A minibinder against a cyanobacterial RelA/SpoT domain-containing protein

The starting design was a 63-residue minibinder with three helices, set against a largely helical site on a RelA/SpoT domain-containing protein from Cyanophyceae. All structures and outcomes described here are model-based predictions, and none has been tested experimentally.

Target sequence: MTWVEPKSSKKAVSRAGDKLINSDSSEEEKLESLDIVSNWRSSYTFTLHIIASLLRSKVKNVEKNAIITQRLKRIPSILAKLKRLPNMRLQTMQDIGGCRVVLSDVKKVHALRDLLLASKTKNELVKQDDYIENPKDSGYRGIHLIYKYKGKKDNIYNGYTVEIQVRTKIQHSWATAVEVVGVVVNM

Starting binder sequence: SKKEKLEKLMDILQEIPDKFDKDGNGSNDDFVEWLKKNQHKLSPGLSEEEIEFIIKIIIKIFQ

In silico complex, binder last:
């Protein structure tokens, strides 16, 4: 059994994303585009597996029983993000593969961040956002890191990104509360 | 509007969770206990019933 491989060019992936969010697209165009987007999304599974495995090995050094989750961004969420950010192309979306670590306190959050930054890995840190130091307007707090996968020369997954979110339990619960209250109020 | 008043409630609450993370000794239960003891002090322009509803949602999420 092998990992899902991307079947479409990056240009085709971005066009498929655009067609899915365009109200003028035909049903047939939307079905074809959904297949392309679904394949592209699923092709992140390899990179997510590799990065999540590395993350788990480092988390053990910080908090033995920490909660670690991994996911592929749901297709409705991918489409919502493309609608919200009209200049974003699907091929450049960096959080299709995501990991989250929930730790007991802020000192451990910073310790894990520092441990990851000090790690000797081929993968490239391409972005760091410190929302503990600079919270979002919603009160969201956490550390976001984006790593780019770098394997052997010509590896088909080279350049795939995974977002790592590091939060305390309280920060995670607050983020959930903001989301749920927002849904309830908009009903 | 009701939406604006609810946003004001969340703005009031957004800094309280940090106090429980500050020294590494806080927990979700400590925040929930604080909410239960202090919700009567919250004055975002909502009725007591509206405040209680949102606080119950928050408590369920933290538990």
């Amino acid at each position: 059994m092998t990992w899902v491989e991307p079947k479409s060019s990056k240009k085709a992936v971005s066009r498929a994303g655009d067609k899915l969010i365009n109200s003028d697209s035909s049903e047939e165009e939307k079905l074809e585009s959904l297949d392309i987007v679904s394949n592209w999304r699923s092709s992140y599974t390899f990179t997510l597996h590799i990065i999540a495995s590395l993350l788990r090995s480092k988390v053990k050094n910080v908090e033995k029983n920490a909660i670690i989750t991994q996911r592929l961004k749901r297709i409705p969420s991918i489409l919502a993000k493309l609608k919200r950010l009209p200049n974003m192309r699907l091929q450049t979306m960096q959080d299709i593969g995501g990991c989250r670590v929930v730790l007991s306190d802020v000192k451990k959050v910073h310790a894990l961040r520092d441990l990851l930054l000090a790690s000797k890995t081929k993968n490239e840190l391409v972005k760091q956002d410190d929302y503990i130091e600079n919270p979002k307007d919603s009160g969201y707090r956490g550390i976001h890191l984006i790593y780019k996968y770098k394997g052997k020369k010509d590896n088909i997954y080279n350049g795939y990104t995974v977002e790592i979110q590091v939060r305390t339990k309280i920060q995670h619960s607050w983020a959930t509360a903001v989301e749920v209250v927002g849904v309830v109020v908009n009903m | 509007s009701k939406k604006e008043k609810l946003e004001k409630l969340m703005d009031i609450l957004q800094e309280i969770p940090d106090k429980f993370d500050k020294d590494g000794n806080g927990s979700n239960d400590d925040f929930v206990e604080w909410l239960k003891k202090n919700q009567h002090k919250l004055s975002p322009g909502l009725s007591e019933e509206e405040i209680e509803f949102i606080i119950k949602i928050i408590i369920k999420i933290f538990q």

The binder's first and third helices lay along the target helix that runs from K169 to V185, covering W174 and a strip of valines. The first helix also reached the target's loop residues G139 and R141, while N28, in the second helix, touched target K169 and hydrogen-bonded to S173. Throughout, residues numbered above 100 belong to the target and the rest to the binder. Each round was made from, and compared with, the best design so far, called the template.

Round 1. The mutations were Q to S at position 14, S to T at position 27 and I to V at position 58. Q14, in the first helix, had lain against target G139 and W174, with hydrogen bonds to the G139 backbone and to R141. Loop residue S27 had grazed I170, and I58, in the third helix, had grazed A177 and V181. The variant was predicted to bind better and became the template. S14 gave up G139 but kept W174 and the backbone-mediated hydrogen bond to R141. T27 still only brushed I170, V58 settled against A177, and binder E15 gained a salt bridge to R141. Smaller side chains may have allowed a closer fit, although no single mutation could be credited.

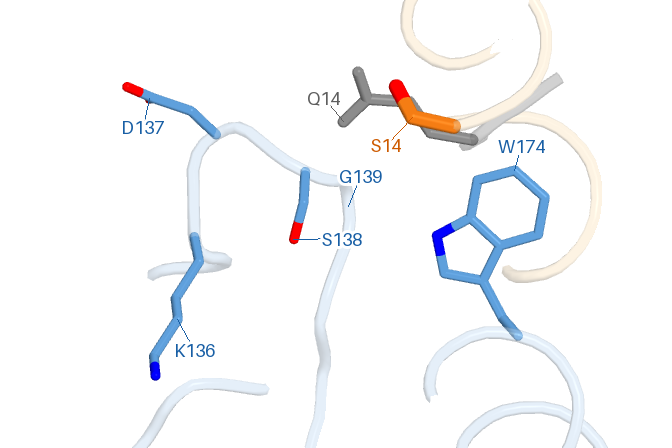
Q to S at position 14 near target D137, S138, G139 and W174, with the old side chain in gray, the new one in orange and target residues in blue. Dashes in these pictures mark polar contacts in a single prediction; the description keeps to bonds found in a majority of the models.

Round 2. D was changed to Q at both positions 18 and 21. D18 had formed a salt bridge with target R141, while D21 had rested on V106, T168 and I170 and hydrogen-bonded to T168. Predicted binding was far weaker, and the template was kept. Q18 scarcely reached R141, and Q21 lay against R141 and W174 instead, with a backbone-mediated hydrogen bond to Q171. The E15 salt bridge also disappeared, as did the packing of P17 on W174 and N28 on K169. Removing negative charge near the target arginine probably contributed.

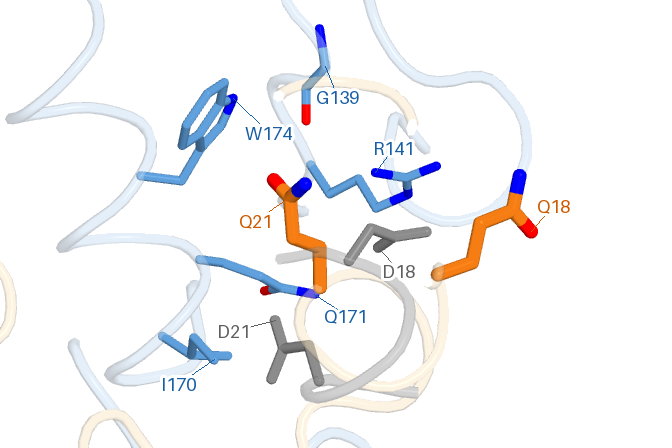
D to Q at positions 18 and 21 near target R141, I170, Q171 and W174, with the old binder laid onto the new pose.

Round 3. This round combined E to R at position 15 with F to L at position 62. E15 had paired with target R141, and F62, at the end of the third helix, had rested on S173 and W174. The variant was predicted to bind much worse and was discarded. It had no reliable pose from which to read contacts. Repulsion between arginines and the loss of an aromatic ring beside W174 were both plausible causes.

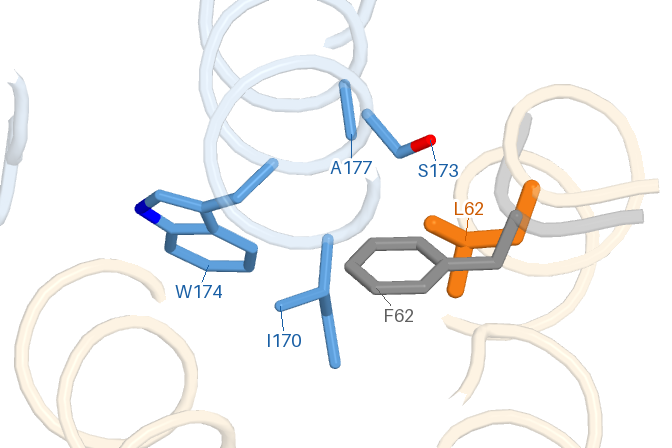
F to L at position 62, with target I170, S173, W174 and A177.

Round 4. The mutations were D to R at position 21 and I to L at position 54. D21 had contacted target V106, T168 and I170, and I54, in the third helix, had packed against V181. The pair was predicted to be strongly deleterious and was dropped. The binder could not be placed with confidence. A long, positive side chain may have suited the surroundings of D21 poorly, or leucine's different branching may have disturbed the fit against V181.

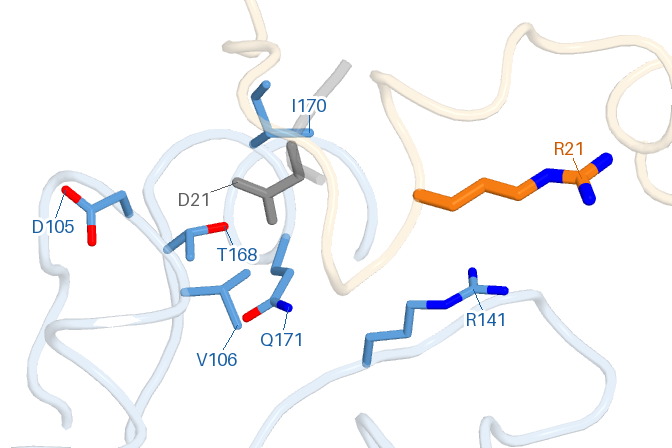
D to R at position 21 near target V106, R141, T168 and I170, with the variant laid onto the earlier design's pose.

Round 5. Here the changes were D to I at position 21, T to G at position 27 and F to D at position 62. D21 had hydrogen-bonded to target T168, T27 had brushed I170, and F62 had covered S173 and W174. Predicted binding was much weaker, so the template stood. No dependable pose emerged. Isoleucine cannot make a side-chain hydrogen bond, and aspartate would put a charge against the tryptophan, so either could have been costly.

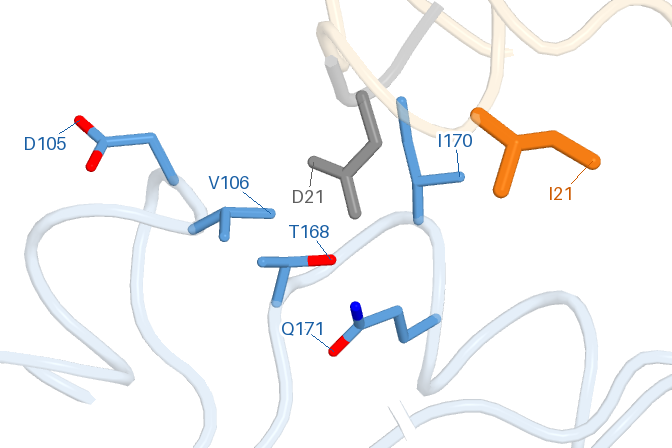
D to I at position 21 near target V106, T168 and I170, with the variant laid onto the earlier design's pose.

Round 6. S to D at position 14 accompanied I to V at position 61. S14 had touched target W174 and R141, while I61, in the third helix, had nestled among S173, T176, A177 and V180. This design was predicted to bind far worse and was set aside. Its placement was uncertain. Valine may have underfilled the space on the target helix, and aspartate may have been difficult to bury beside W174.

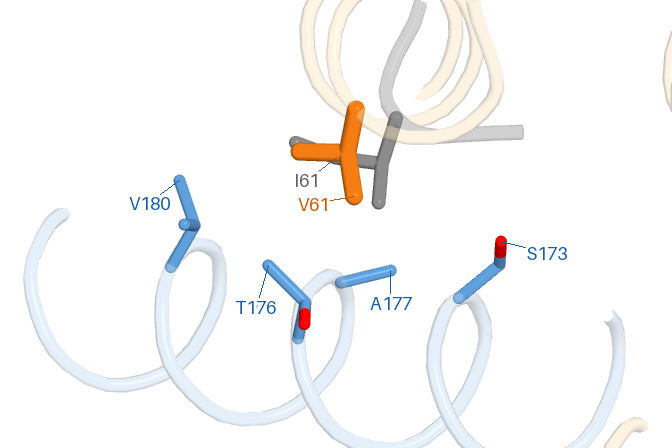
I to V at position 61, with target S173, T176, A177 and V180.

Round 7. The mutations were S to Q at position 14, restoring the original residue, and K to R at position 36. S14 had contacted target W174 and R141, whereas K36, in the second helix, had no consistent target contact. Predicted binding was weaker, and the template was retained. The binder shifted, leaving Q14 only grazing S138 and W174, with R36 still off the interface. L9 gained V181, and L13 gained A177 and a backbone-mediated hydrogen bond to W174. However, M10 and L13 no longer packed on W174, and the E15 salt bridge broke. The longer side chain at 14 was the likelier cause, since position 36 made no steady contact in either form.

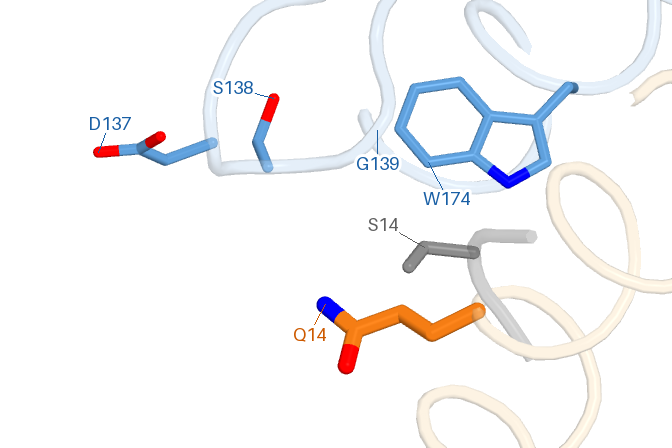
S to Q at position 14, with target D137, S138, G139 and W174.

Round 8. L to M at position 13 was paired with F to L at position 53. L13, in the first helix, had packed against target W174, and F53, in the third, against V184. The mutations were predicted to be strongly deleterious and were not kept. M13 still met W174, but L53 made no lasting target contact. Leucine was probably too short to replace the ring at V184, although a cost from methionine could not be excluded.

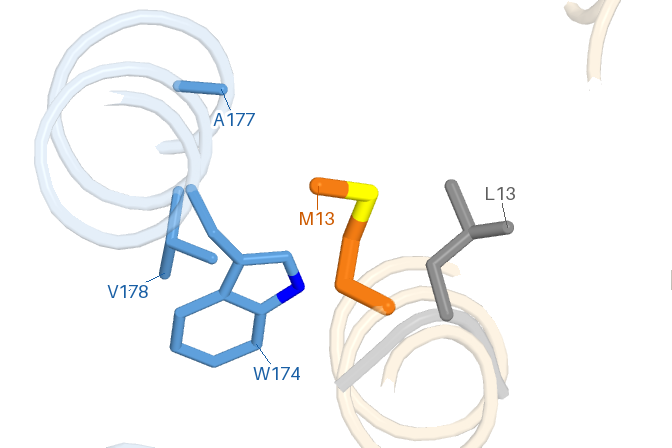
L to M at position 13 near target W174, A177 and V178, with the old binder laid onto the new pose.

Round 9. The changes were M to G at position 10 and F to L at position 62. M10, in the first helix, had spanned target W174, V178 and V181, and F62 had lain on S173 and W174. The variant was predicted to bind much worse and was abandoned. No trustworthy pose was found. Both mutations removed nonpolar surface beside W174, and glycine may also have loosened the helix.

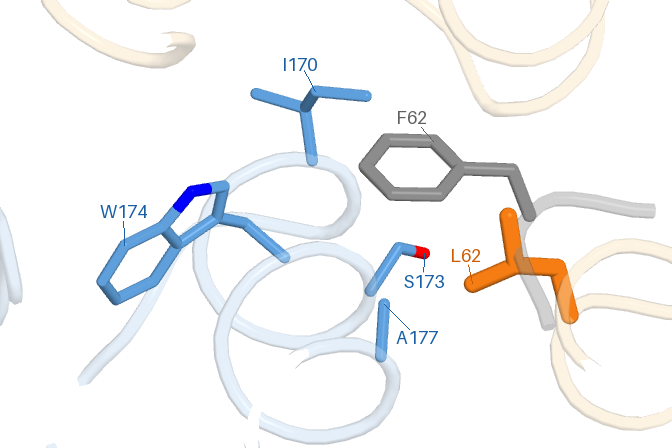
F to L at position 62, shown beside target I170, S173, W174 and A177.

Round 10. This round introduced L to I at position 13, N to V at position 28 and F to W at position 62. L13 and F62 had both touched target W174, while N28 had leaned on K169 and hydrogen-bonded to S173. Predicted binding was far weaker, leaving the template unchanged. The pose was too uncertain to interpret. Valine could not have kept asparagine's side-chain hydrogen bonding, and the altered shapes at 13 and 62 may have crowded W174.

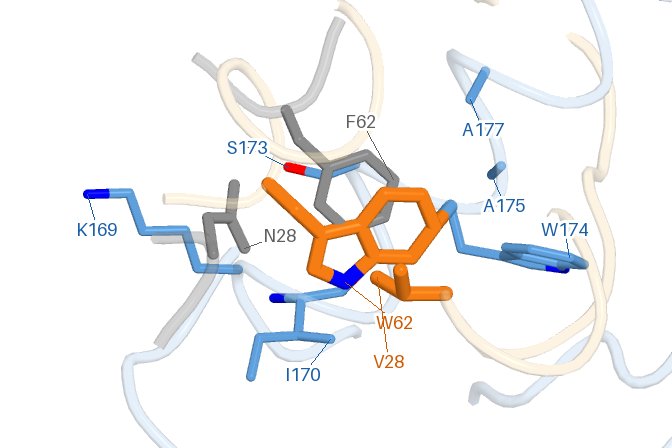
F to W at position 62 and N to V at position 28, with target K169, I170, S173 and W174.

Round 11. The mutations were D to A at position 11 and S to K at position 14. D11, in the first helix, had only brushed target D137, and S14 had met W174 and R141. The design was predicted to bind worse and was not carried forward. A11 made no steady contact, and K14 just grazed S138 and W174 as the binder shifted. L13 gained A177, V178 and a backbone-mediated hydrogen bond to W174, but M10 left W174, D18 stopped packing on R141, and the E15 salt bridge was lost. The resemblance to round 7 suggested that a long side chain at 14 displaced the first helix.

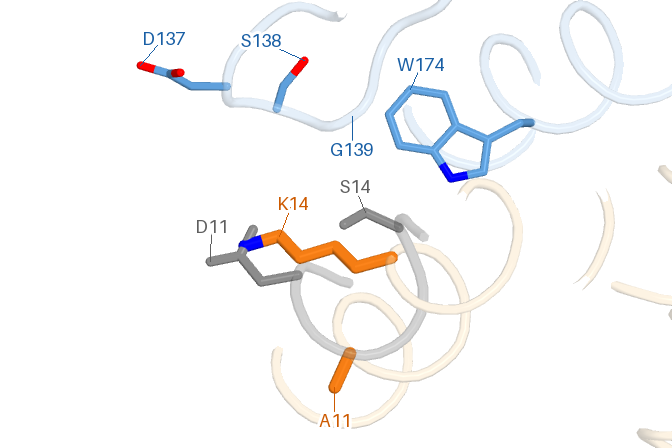
S to K at position 14 and D to A at position 11, with target D137, S138, G139 and W174.

Round 12. D to R at position 11 was combined with S to D at position 14. D11 had lain at the edge of target D137, and S14 against W174 with its hydrogen bond to R141. The combination was predicted to be strongly deleterious and was dropped. As in round 6, a design carrying D14 had no reliable pose. This suggested that a charge fitted poorly there, though aspartate was never tried alone.

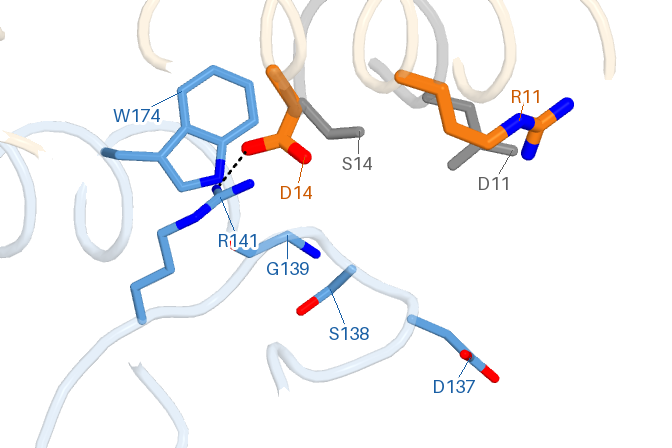
S to D at position 14 and D to R at position 11, with target D137, S138, R141 and W174.

Round 13. The mutations were P to I at position 17 and D to E at position 29. P17, in the first helix, had rested on target W174, while D29, in the second, had no consistent target contact. Predicted binding was stronger, and this variant became the template. I17 packed against both I170 and W174, while E29 stayed off the interface. Binder loop residue G24 gained a backbone-to-backbone hydrogen bond with V106. The E15 salt bridge was lost, along with the packing of D18 on R141 and D21 on V106, but D18 kept its salt bridge. Isoleucine probably helped by covering more nonpolar surface and perhaps by regularizing the helix, although its effect was not isolated.

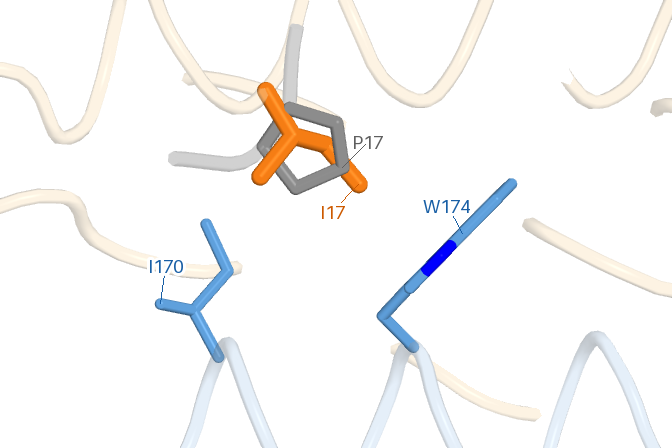
P to I at position 17, with target I170 and W174.

Round 14. M to F at position 10 came with L to F at position 13. M10 had contacted target W174, V178 and V181, and L13 had contacted W174. The variant was predicted to bind far worse, and the template was kept. Both phenylalanines retained those partners, and binder I57 gained V181, so the contacts did not explain the result. The rigid rings may have strained the packing.

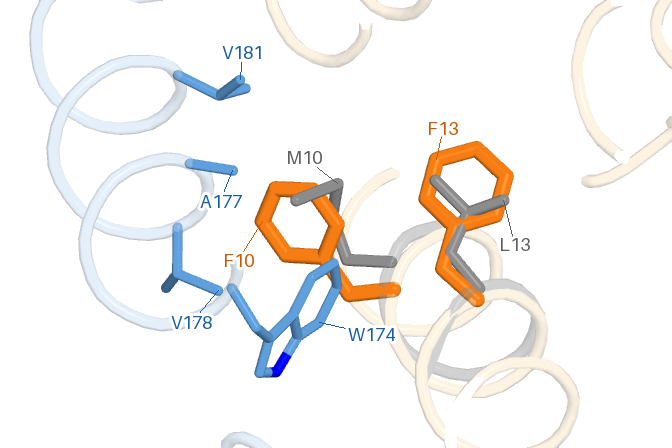
M to F at position 10 and L to F at position 13, with target W174, A177, V178 and V181.

Round 15. The changes were L to I at position 6, S to M at position 14 and F to K at position 62. L6, in the first helix, had touched target V185, S14 had touched W174, and F62 by now covered I170, S173 and W174. Predicted binding was much weaker, and the variant was discarded. It could not be positioned confidently. Bulk at 14 and a charge at 62 were both plausible liabilities.

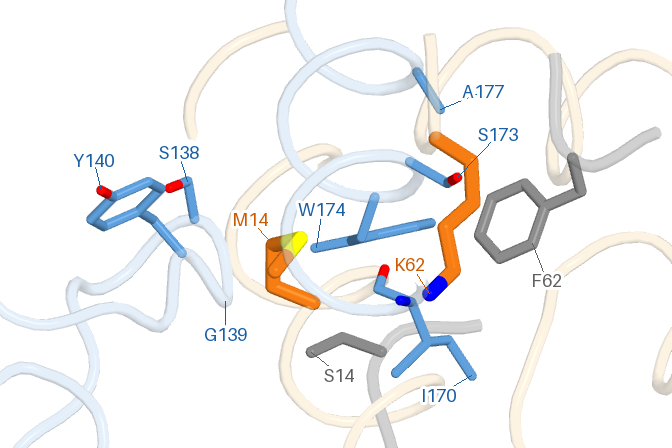
S to M at position 14 and F to K at position 62 near target S138, G139, I170 and W174, with the variant laid onto the earlier design's pose.

The best design was that of round 13, carrying S14, T27 and V58 from round 1 together with I17 and E29. It had a confidently modelled interface and was predicted to bind far better than the starting design.

Final binder sequence: SKKEKLEKLMDILSEIIDKFDKDGNGTNEDFVEWLKKNQHKLSPGLSEEEIEFIIKIVIKIFQ

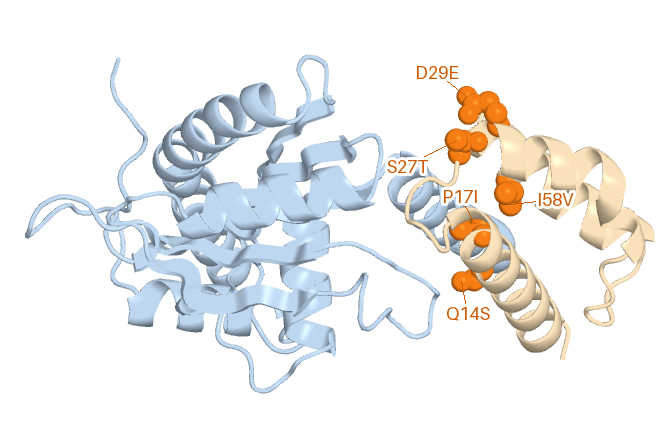
The final complex, with the target in pale blue, the binder in pale orange and the side chains that differ from the start as orange spheres.

The predictions favored a close nonpolar fit around target W174 and I170, supplied by binder M10, L13, I17 and F62, with a small serine at 14. Binder L6, F53, I54, I57 and I61 extended that surface over target A177, V180, V181, V184 and V185. At the margins, the favored design had an acidic D18 facing R141, a polar N28 bonding to S173, and the G24 backbone paired with V106. The E15 salt bridge proved dispensable in the model.

Because mutations always came in groups, the cautions are inferences. The predictions disfavored long or charged residues at 14, paired aromatic rings at 10 and 13, and smaller side chains at 10, 53 or 61. They also disfavored every variant that replaced D21 or F62, or removed the charge at 18. On this target they favored side chains sized to the space around the tryptophan, rather than added bulk alone.